# Editing a minibinder against D-alanine--D-alanine ligase

Target, bacterial D-alanine--D-alanine ligase (possibly a single domain of the enzyme): MDFPVIVKPCCGDSSVGVCIAHNQQEYKAALMEAFSYENQVVVEQFITGREFSVAVVDGKAYPVVEIAPLEGFYDYKNKYSAGSCVETCPADLSASLTKEMQMYAEKGYEALNLQAYARLDFLMEEDGSMYCLEANTLPGMTPTSLIPQEARVIGMNYPQLCEKLIEVSLKKYQ

Starting binder, 68 residues: GPDEDKPIVTLRAEDGLLIIEKDGKEVVLQVGESEDADPAEYRAMVQAVKESLLAANYRIRLLDEELQ

Predicted complex (target, then binder):
Amino acid sequence: MDFPVIVKPCCGDSSVGVCIAHNQQEYKAALMEAFSYENQVVVEQFITGREFSVAVVDGKAYPVVEIAPLEGFYDYKNKYSAGSCVETCPADLSASLTKEMQMYAEKGYEALNLQAYARLDFLMEEDGSMYCLEANTLPGMTPTSLIPQEARVIGMNYPQLCEKLIEVSLKKYQ
Amino acid sequence: GPDEDKPIVTLRAEDGLLIIEKDGKEVVLQVGESEDADPAEYRAMVQAVKESLLAANYRIRLLDEELQ
């Protein structure tokens, strides 16, 4: 079994009896806790790590943005506590991790037959393992949105980005 | 040269989207995550789009008063 895992009572939609187990000893304890509430228990992989966003525009990855909670930790059960986020572009990643994530973003864009531009969201674990969480083909595009932040890193101001996005979007009809 | 020779694009607003139409083709940009997007950010996006199109040598037809 690959840790960490989430152990929870089968029919609960609350946080009651929900445990995260990081090893075999914690797993056994988590099972006992969940079984104290119900006679059926769900075990699933718990993926933790740093969250990132990568724009892919006309098949080309932009700089990486990191999205982190203001408190500096992830709370699986309380998404309202993570409502205040810090967005850092370029993300604080090594050049090799940055290039690897950008490569996965470009491959995901191609594999999903995406057109024009998209935002691909990633999770990276402490060991550098990367997971693409979703692709968004109509991301927000106000001046404070993620893609405009990425564009500024490569010297592209907001009007220049808008022109680029219009250009690549019109190409999909050719 | 006279401005009459420049191609025309049409801008319209639709449910949090800014739609650019040219020759029966549409480019869709999302103005915000919801209808309650900050009006100042919306206007900044509209202005940037208008500037981009003018720089690309288009004439712009506006279909909605909010795009003025």

The site on the target has a loop, running from L138 to S145, and a helical surface, running from Y158 to Y173. The binder meets them with a β-sheet and a helix. Its third strand reaches from the target's Y173, past I166, to the loop, where binder Q30 forms a backbone hydrogen bond with target M141. Its helix lies across the target's P143, Y158, P159 and E163.

Every structure and binding outcome here is computed, and none is measured. Each mutant is made from the best design so far, called the working design, and compared with it. Edits always refer to the binder.

## Polar side chains around the site

E41K in the binder is expected to lower affinity for the target. E41, on the binder's helix, hydrogen-bonds to the target's T142 and T144 and rests against P143. A carboxylate is a good acceptor for threonine hydroxyls, whereas the ammonium group of lysine can only donate. That difference may explain the loss, although the mutant has no reliable pose in which to check it. E41 stays.

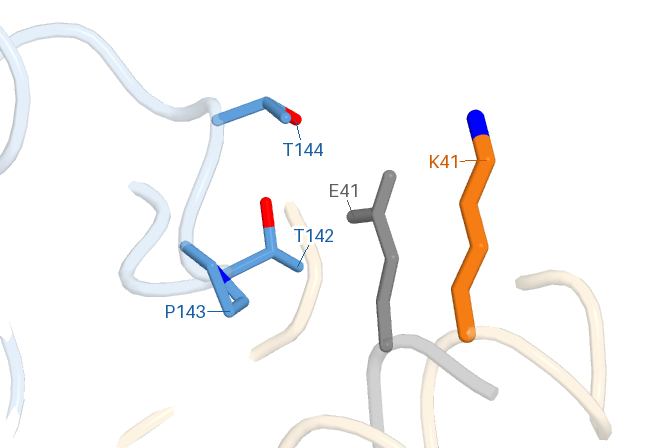
E41K beside target T142, P143 and T144, with the old side chain in gray, the new one in orange and the target's residues in blue. Throughout, dashed lines are the polar contacts of just the one model drawn; the discussion ignores those that don't recur across predictions.

The predicted outcome of L29V/E33H/S52N for engagement of the target is a loss. In the working design, L29 on the third strand only grazes target Y117, and E33 in the following loop only grazes G140. S52 is more involved, hydrogen-bonding to the backbone of target P159 and lying against E163. Asparagine may suit that close approach less well than serine, but the mutant's placement is uncertain and any of the three edits could be responsible. All are dropped.

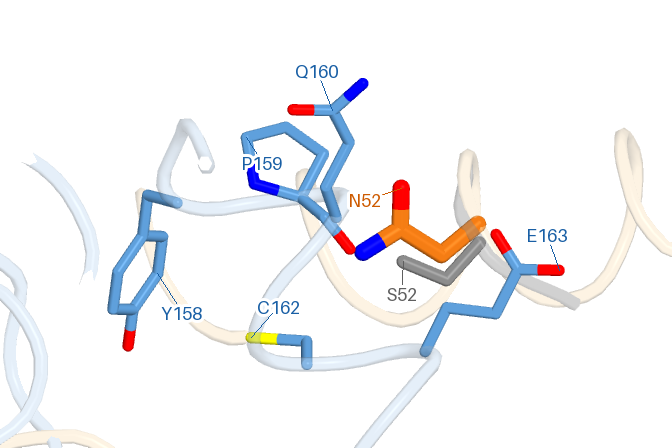
S52N, with the mutant laid onto the earlier design's pose, near target Y158, P159, Q160, C162 and E163.

K25E probably impairs binding. K25, on the third strand, lies against the ring of target Y173. Lysine offers an aromatic ring a long run of methylene groups and a positive tip, while glutamate is shorter and negative. A poorer match to the ring is a reasonable inference, though no dependable pose supports it. K25 is retained.

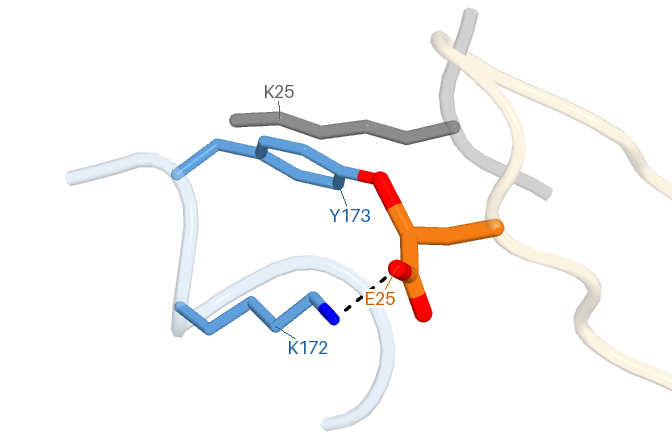
K25E near target K172 and Y173.

## The third strand and the target loop

For Q30R, the computed call is much better. Binder Q30 packs against the target's L138 and G140 and pairs its backbone with M141, and R30 does the same. The new contacts appear elsewhere: binder E33 gains a hydrogen bond to the backbone of G140, and binder M45 comes to rest on T142. Arginine may help the binder settle against the loop as a whole, but its own contacts do not explain so large a gain. Q30R enters the working design.

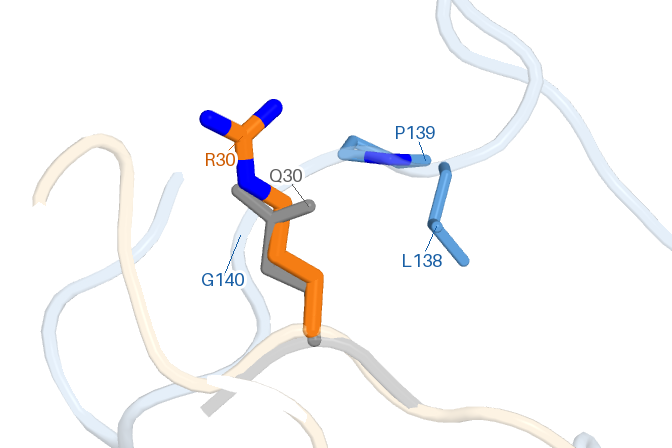
Q30R beside target L138, P139 and G140.

If the binder undergoes R30I/M45V/A56H, its complex with the target is predicted to form far less readily. Two of these edits put short, β-branched side chains in place of long, flexible ones: R30 lies along the target loop, and M45 reaches from the binder's helix to target M141, T142 and Y158. A56 has no steady contact to lose. Lost reach is a plausible cause, but the mutant cannot be placed with confidence and the three effects cannot be separated. The working design is unchanged.

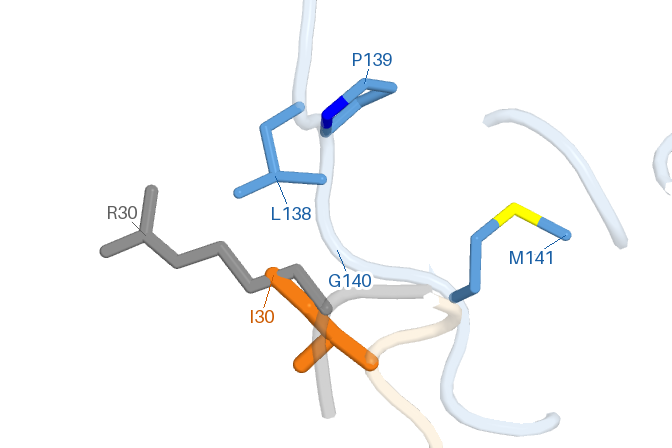
R30I near target L138, P139, G140 and M141.

In this model, R30K appears to leave the binder no better or worse at binding the target. K30 keeps the packing on target L138 and G140 and the backbone bond to M141, and also touches P139. Arginine's guanidinium group therefore seems dispensable. What the two residues share, and glutamine lacks, is extra length and a positive charge. With nothing gained, R30 remains.

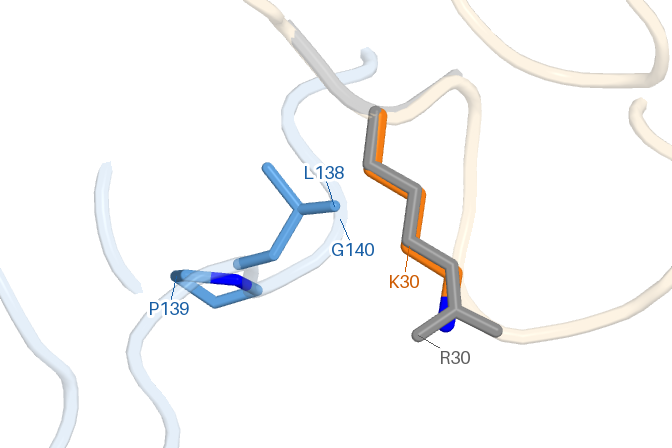
R30K beside target L138, P139 and G140.

R30Y is expected to lower affinity sharply, and the mutant yields no trustworthy pose. Glutamine, arginine and lysine at this position are all slender and flexible, and all allow the backbone bond to target M141. Tyrosine brings a broad, rigid ring close to the main chain, which may keep the strand from approaching the loop. Size alone is evidently not what the position favors, and the edit is discarded.

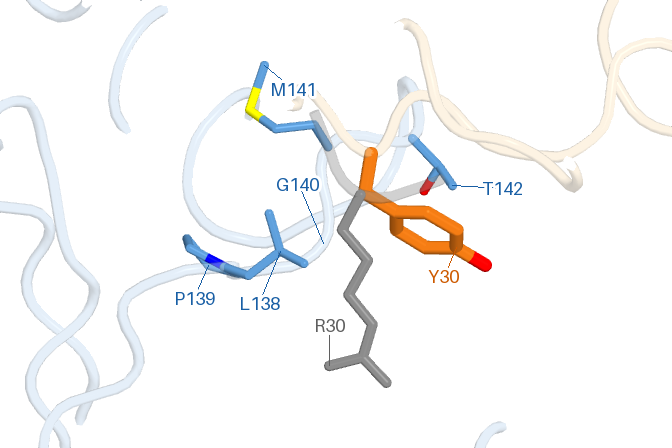
R30Y near target L138, P139, G140, M141 and T142.

## The helical surface of the target

For S52E, the modelled outcome is a large loss. In the working design, binder S52 hydrogen-bonds to the backbone of target P159 and sits against C162 and E163. Glutamate needs more room, cannot donate that hydrogen bond, and would bring a negative charge next to that of E163. Crowding and repulsion are both likely, though neither can be confirmed without a reliable pose. S52 stays.

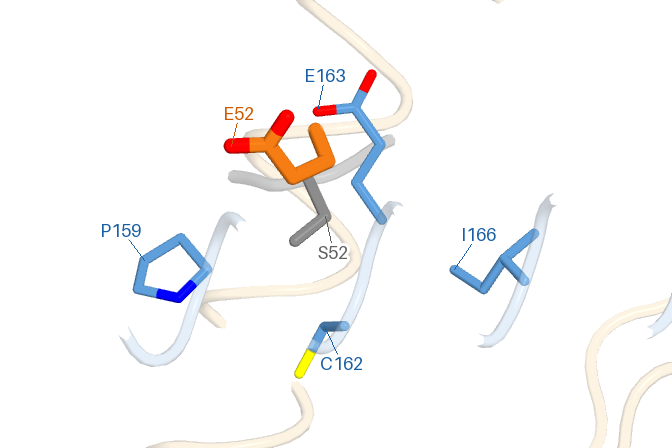
S52E near target P159, C162, E163 and I166.

I20H/K25F/A44I probably impairs binding severely. I20, on the binder's second strand, packs on target I166, and histidine makes that nonpolar contact more polar. K25F replaces the flexible chain on target Y173 with a ring, and A44I adds bulk where alanine just brushes P143 and Y158. No convincing complex emerges, and the loss cannot be assigned to one edit. None is kept.

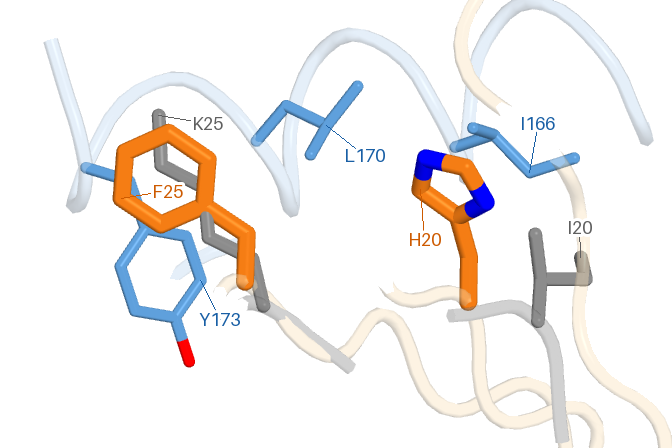
K25F and I20H near target I166, L170 and Y173.

For L29E/A48L/L53A, the predicted call is much worse. L29E introduces a charge at the edge of target Y117. A48L enlarges a side chain that already fits against Y158 and P159, while L53A trims one that covers I166. The mutant could thus suffer from a buried charge, a clash, a cavity or a mixture of these, and its pose is too uncertain to tell. The working design stands.

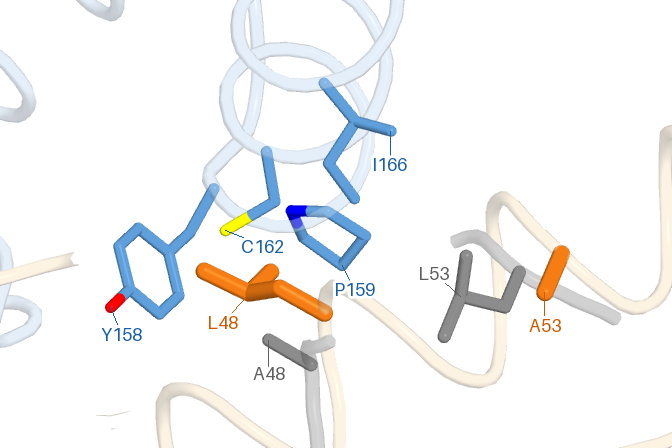
A48L and L53A, with the mutant laid onto the earlier design's pose, near target Y158, P159, C162 and I166.

## The first strand

If the binder undergoes V9A, its complex with the target should, by computation, form about as readily. Neither valine nor alanine at this first-strand position makes steady contact with the target. The interface shifts a little: binder K22 and K25 now touch target L170, R30 touches P139, and S52 loses its hydrogen bond to P159. Such rearrangements can evidently come and go without changing the prediction. V9 is retained.

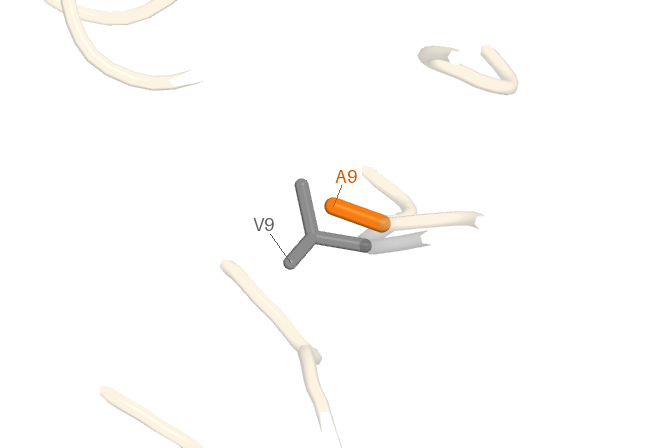
V9A, with no target residue close enough to be drawn.

## The binder helix opposite E163

In this model, A56K appears to leave the binder much better at binding the target. A56 has no steady contact, but lysine reaches from the same place on the helix to form a salt bridge with target E163. Binder L17, K25 and L29 also gain packing on target L138, L170 and Y117, respectively. In exchange, binder E33 loses its salt bridge to R119 and its hydrogen bond to G140, and E41 loses its hydrogen bond to T142. The new charge pair is the most direct explanation, perhaps helped by the added packing. A56K joins Q30R in the working design.

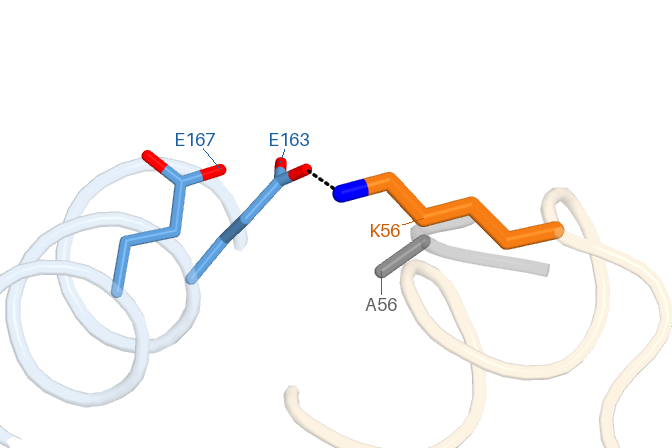
A56K near target E163 and E167.

K6L/A44T/S52V is expected to raise affinity for the target. Position 6 lies in a binder loop and makes no steady contact before or after, and T44 rests on target P143 as alanine does. At position 52, serine by now hydrogen-bonds to target E163; valine gives up that bond and packs on both P159 and E163. A compact, uncharged side chain may suit this spot better than the longer, acidic glutamate.

Elsewhere, binder L29 gains packing on target L165, K56 packs on E163, and E26 gains a backbone hydrogen bond to K172. Binder K25 leaves L170, while V31 loses a backbone bond to T142 and E41 stops packing on it. No edit is isolated, so the credit belongs to the group, and all three are carried forward.

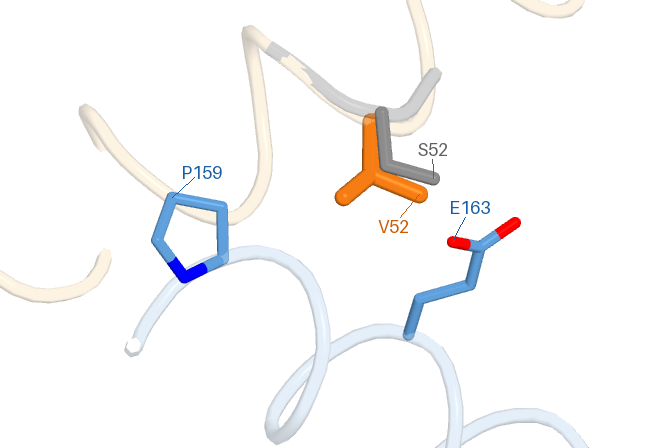
S52V beside target P159 and E163.

## Around M141 and T142

The predicted outcome of V31Q for engagement of the target is a loss. V31, in the loop just past the binder's third strand, only skims target M141 and T142. Q31 forms backbone hydrogen bonding with T142, and binder E33 regains its salt bridge to R119 and its bond to G140. However, binder L17 loses its packing on L138, L29 its packing on Y117, and E26 its bond to K172. The binder seems to tighten its hold on this part of the loop at the expense of its sheet contacts, so added polar bonds need not mean a better interface. V31 stays.

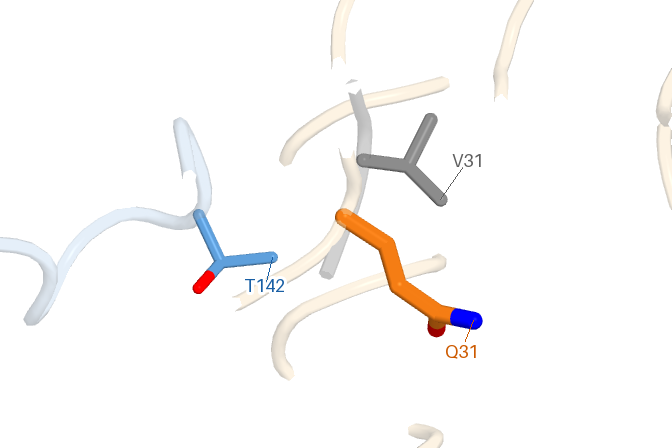
V31Q beside target T142.

M45Y probably impairs binding a great deal. Binder M45 packs on target M141, and tyrosine extends that contact to Y158 and C162. Binder V31 gains backbone bonds to M141 and T142, and E33 pairs with R119. Yet the same contacts of L17, L29 and E26 disappear as with V31Q. The rigid ring may prop the binder in a less favorable position than pliable methionine allows, although the contacts alone do not account for the size of the loss. M45 is kept.

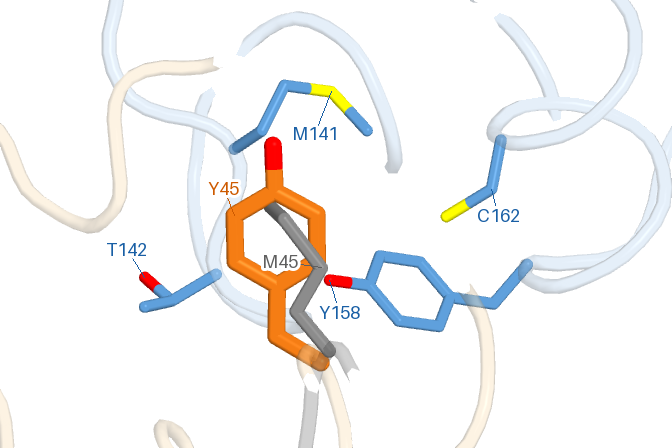
M45Y among target M141, T142, Y158 and C162.

## The third strand at K172 and Y173

For E26T, the computed call is no real difference. Binder E26 takes part in backbone hydrogen bonds with the target's K172 and Y173, and T26 preserves them. Glutamate's charge seems to add little, despite the nearby lysine. The working design keeps E26.

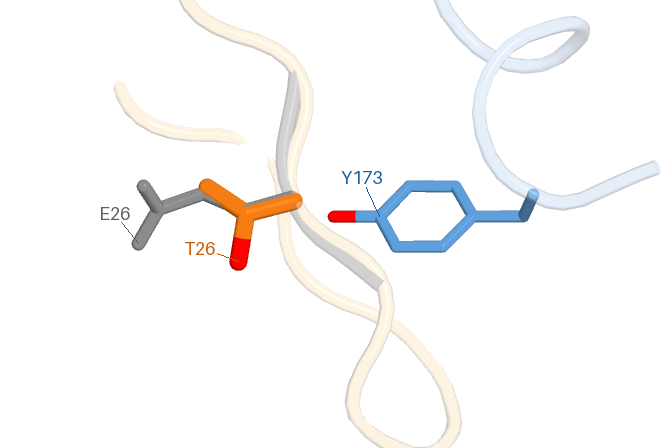
E26T beside target Y173.

If the binder undergoes E26A, its complex with the target is predicted to form about as readily. The backbone bonds to target K172 and Y173 survive even with the side chain cut to a methyl group. Together with E26T, this suggests that the position contributes through its main chain. E26 again remains.

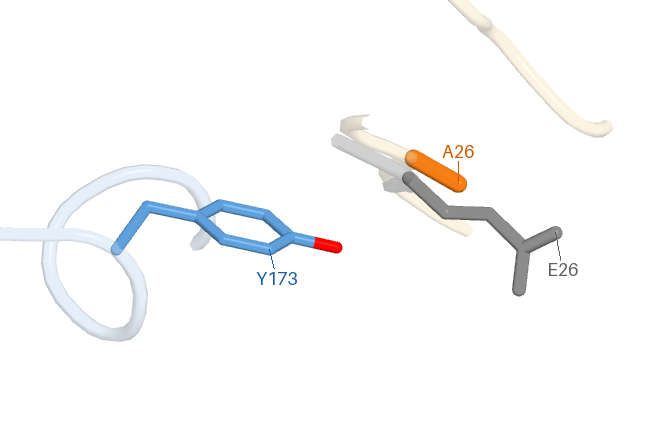
E26A beside target Y173.

## The complex as a whole

The best design overall is K6L/Q30R/A44T/S52V/A56K. It is predicted to bind far better than the starting design, and its interface is modelled with confidence.

Final binder: GPDEDLPIVTLRAEDGLLIIEKDGKEVVLRVGESEDADPAEYRTMVQAVKEVLLAKNYRIRLLDEELQ

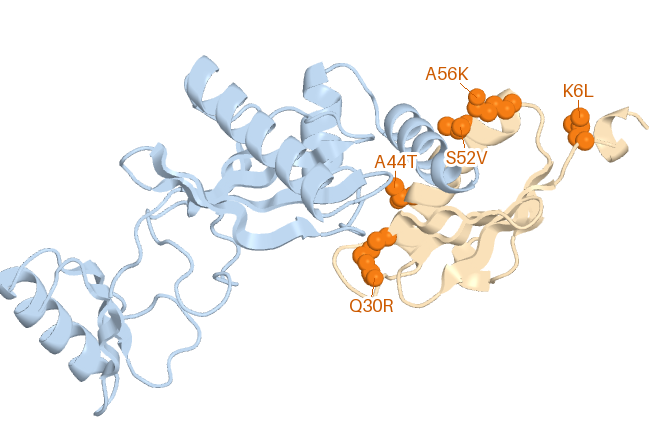
The whole final complex, with the target in pale blue, the binder in pale orange and the side chains that differ from the start as orange spheres.

## What the target favors

The predictions favor a binder that holds both the target's loop and its helical surface, and the clearest gains come from two long, positive side chains. Arginine or lysine at binder position 30 lies along target L138 to G140 while its backbone pairs with M141. Lysine at position 56 forms a salt bridge with target E163.

Between them, the favored surface is mostly nonpolar and closely fitted. Binder L17 and V28 cover target L138; I20, V27 and V49 gather on I166; and L29 meets Y117 and L165. Flexible M45 rests on M141, while compact T44, A48 and V52 face P143, Y158, P159 and E163. Most of these residues are never varied alone, so their individual worth is less certain. K25 is worth keeping against target Y173, whereas positions 9 and 26 tolerate smaller side chains.

The predictions disfavor tyrosine at binder positions 30 and 45, glutamate at 25 and 52, lysine at 41 and glutamine at 31. They also suggest avoiding edits that gain contacts near target T142 while giving up the sheet's hold on L138, Y117 and K172.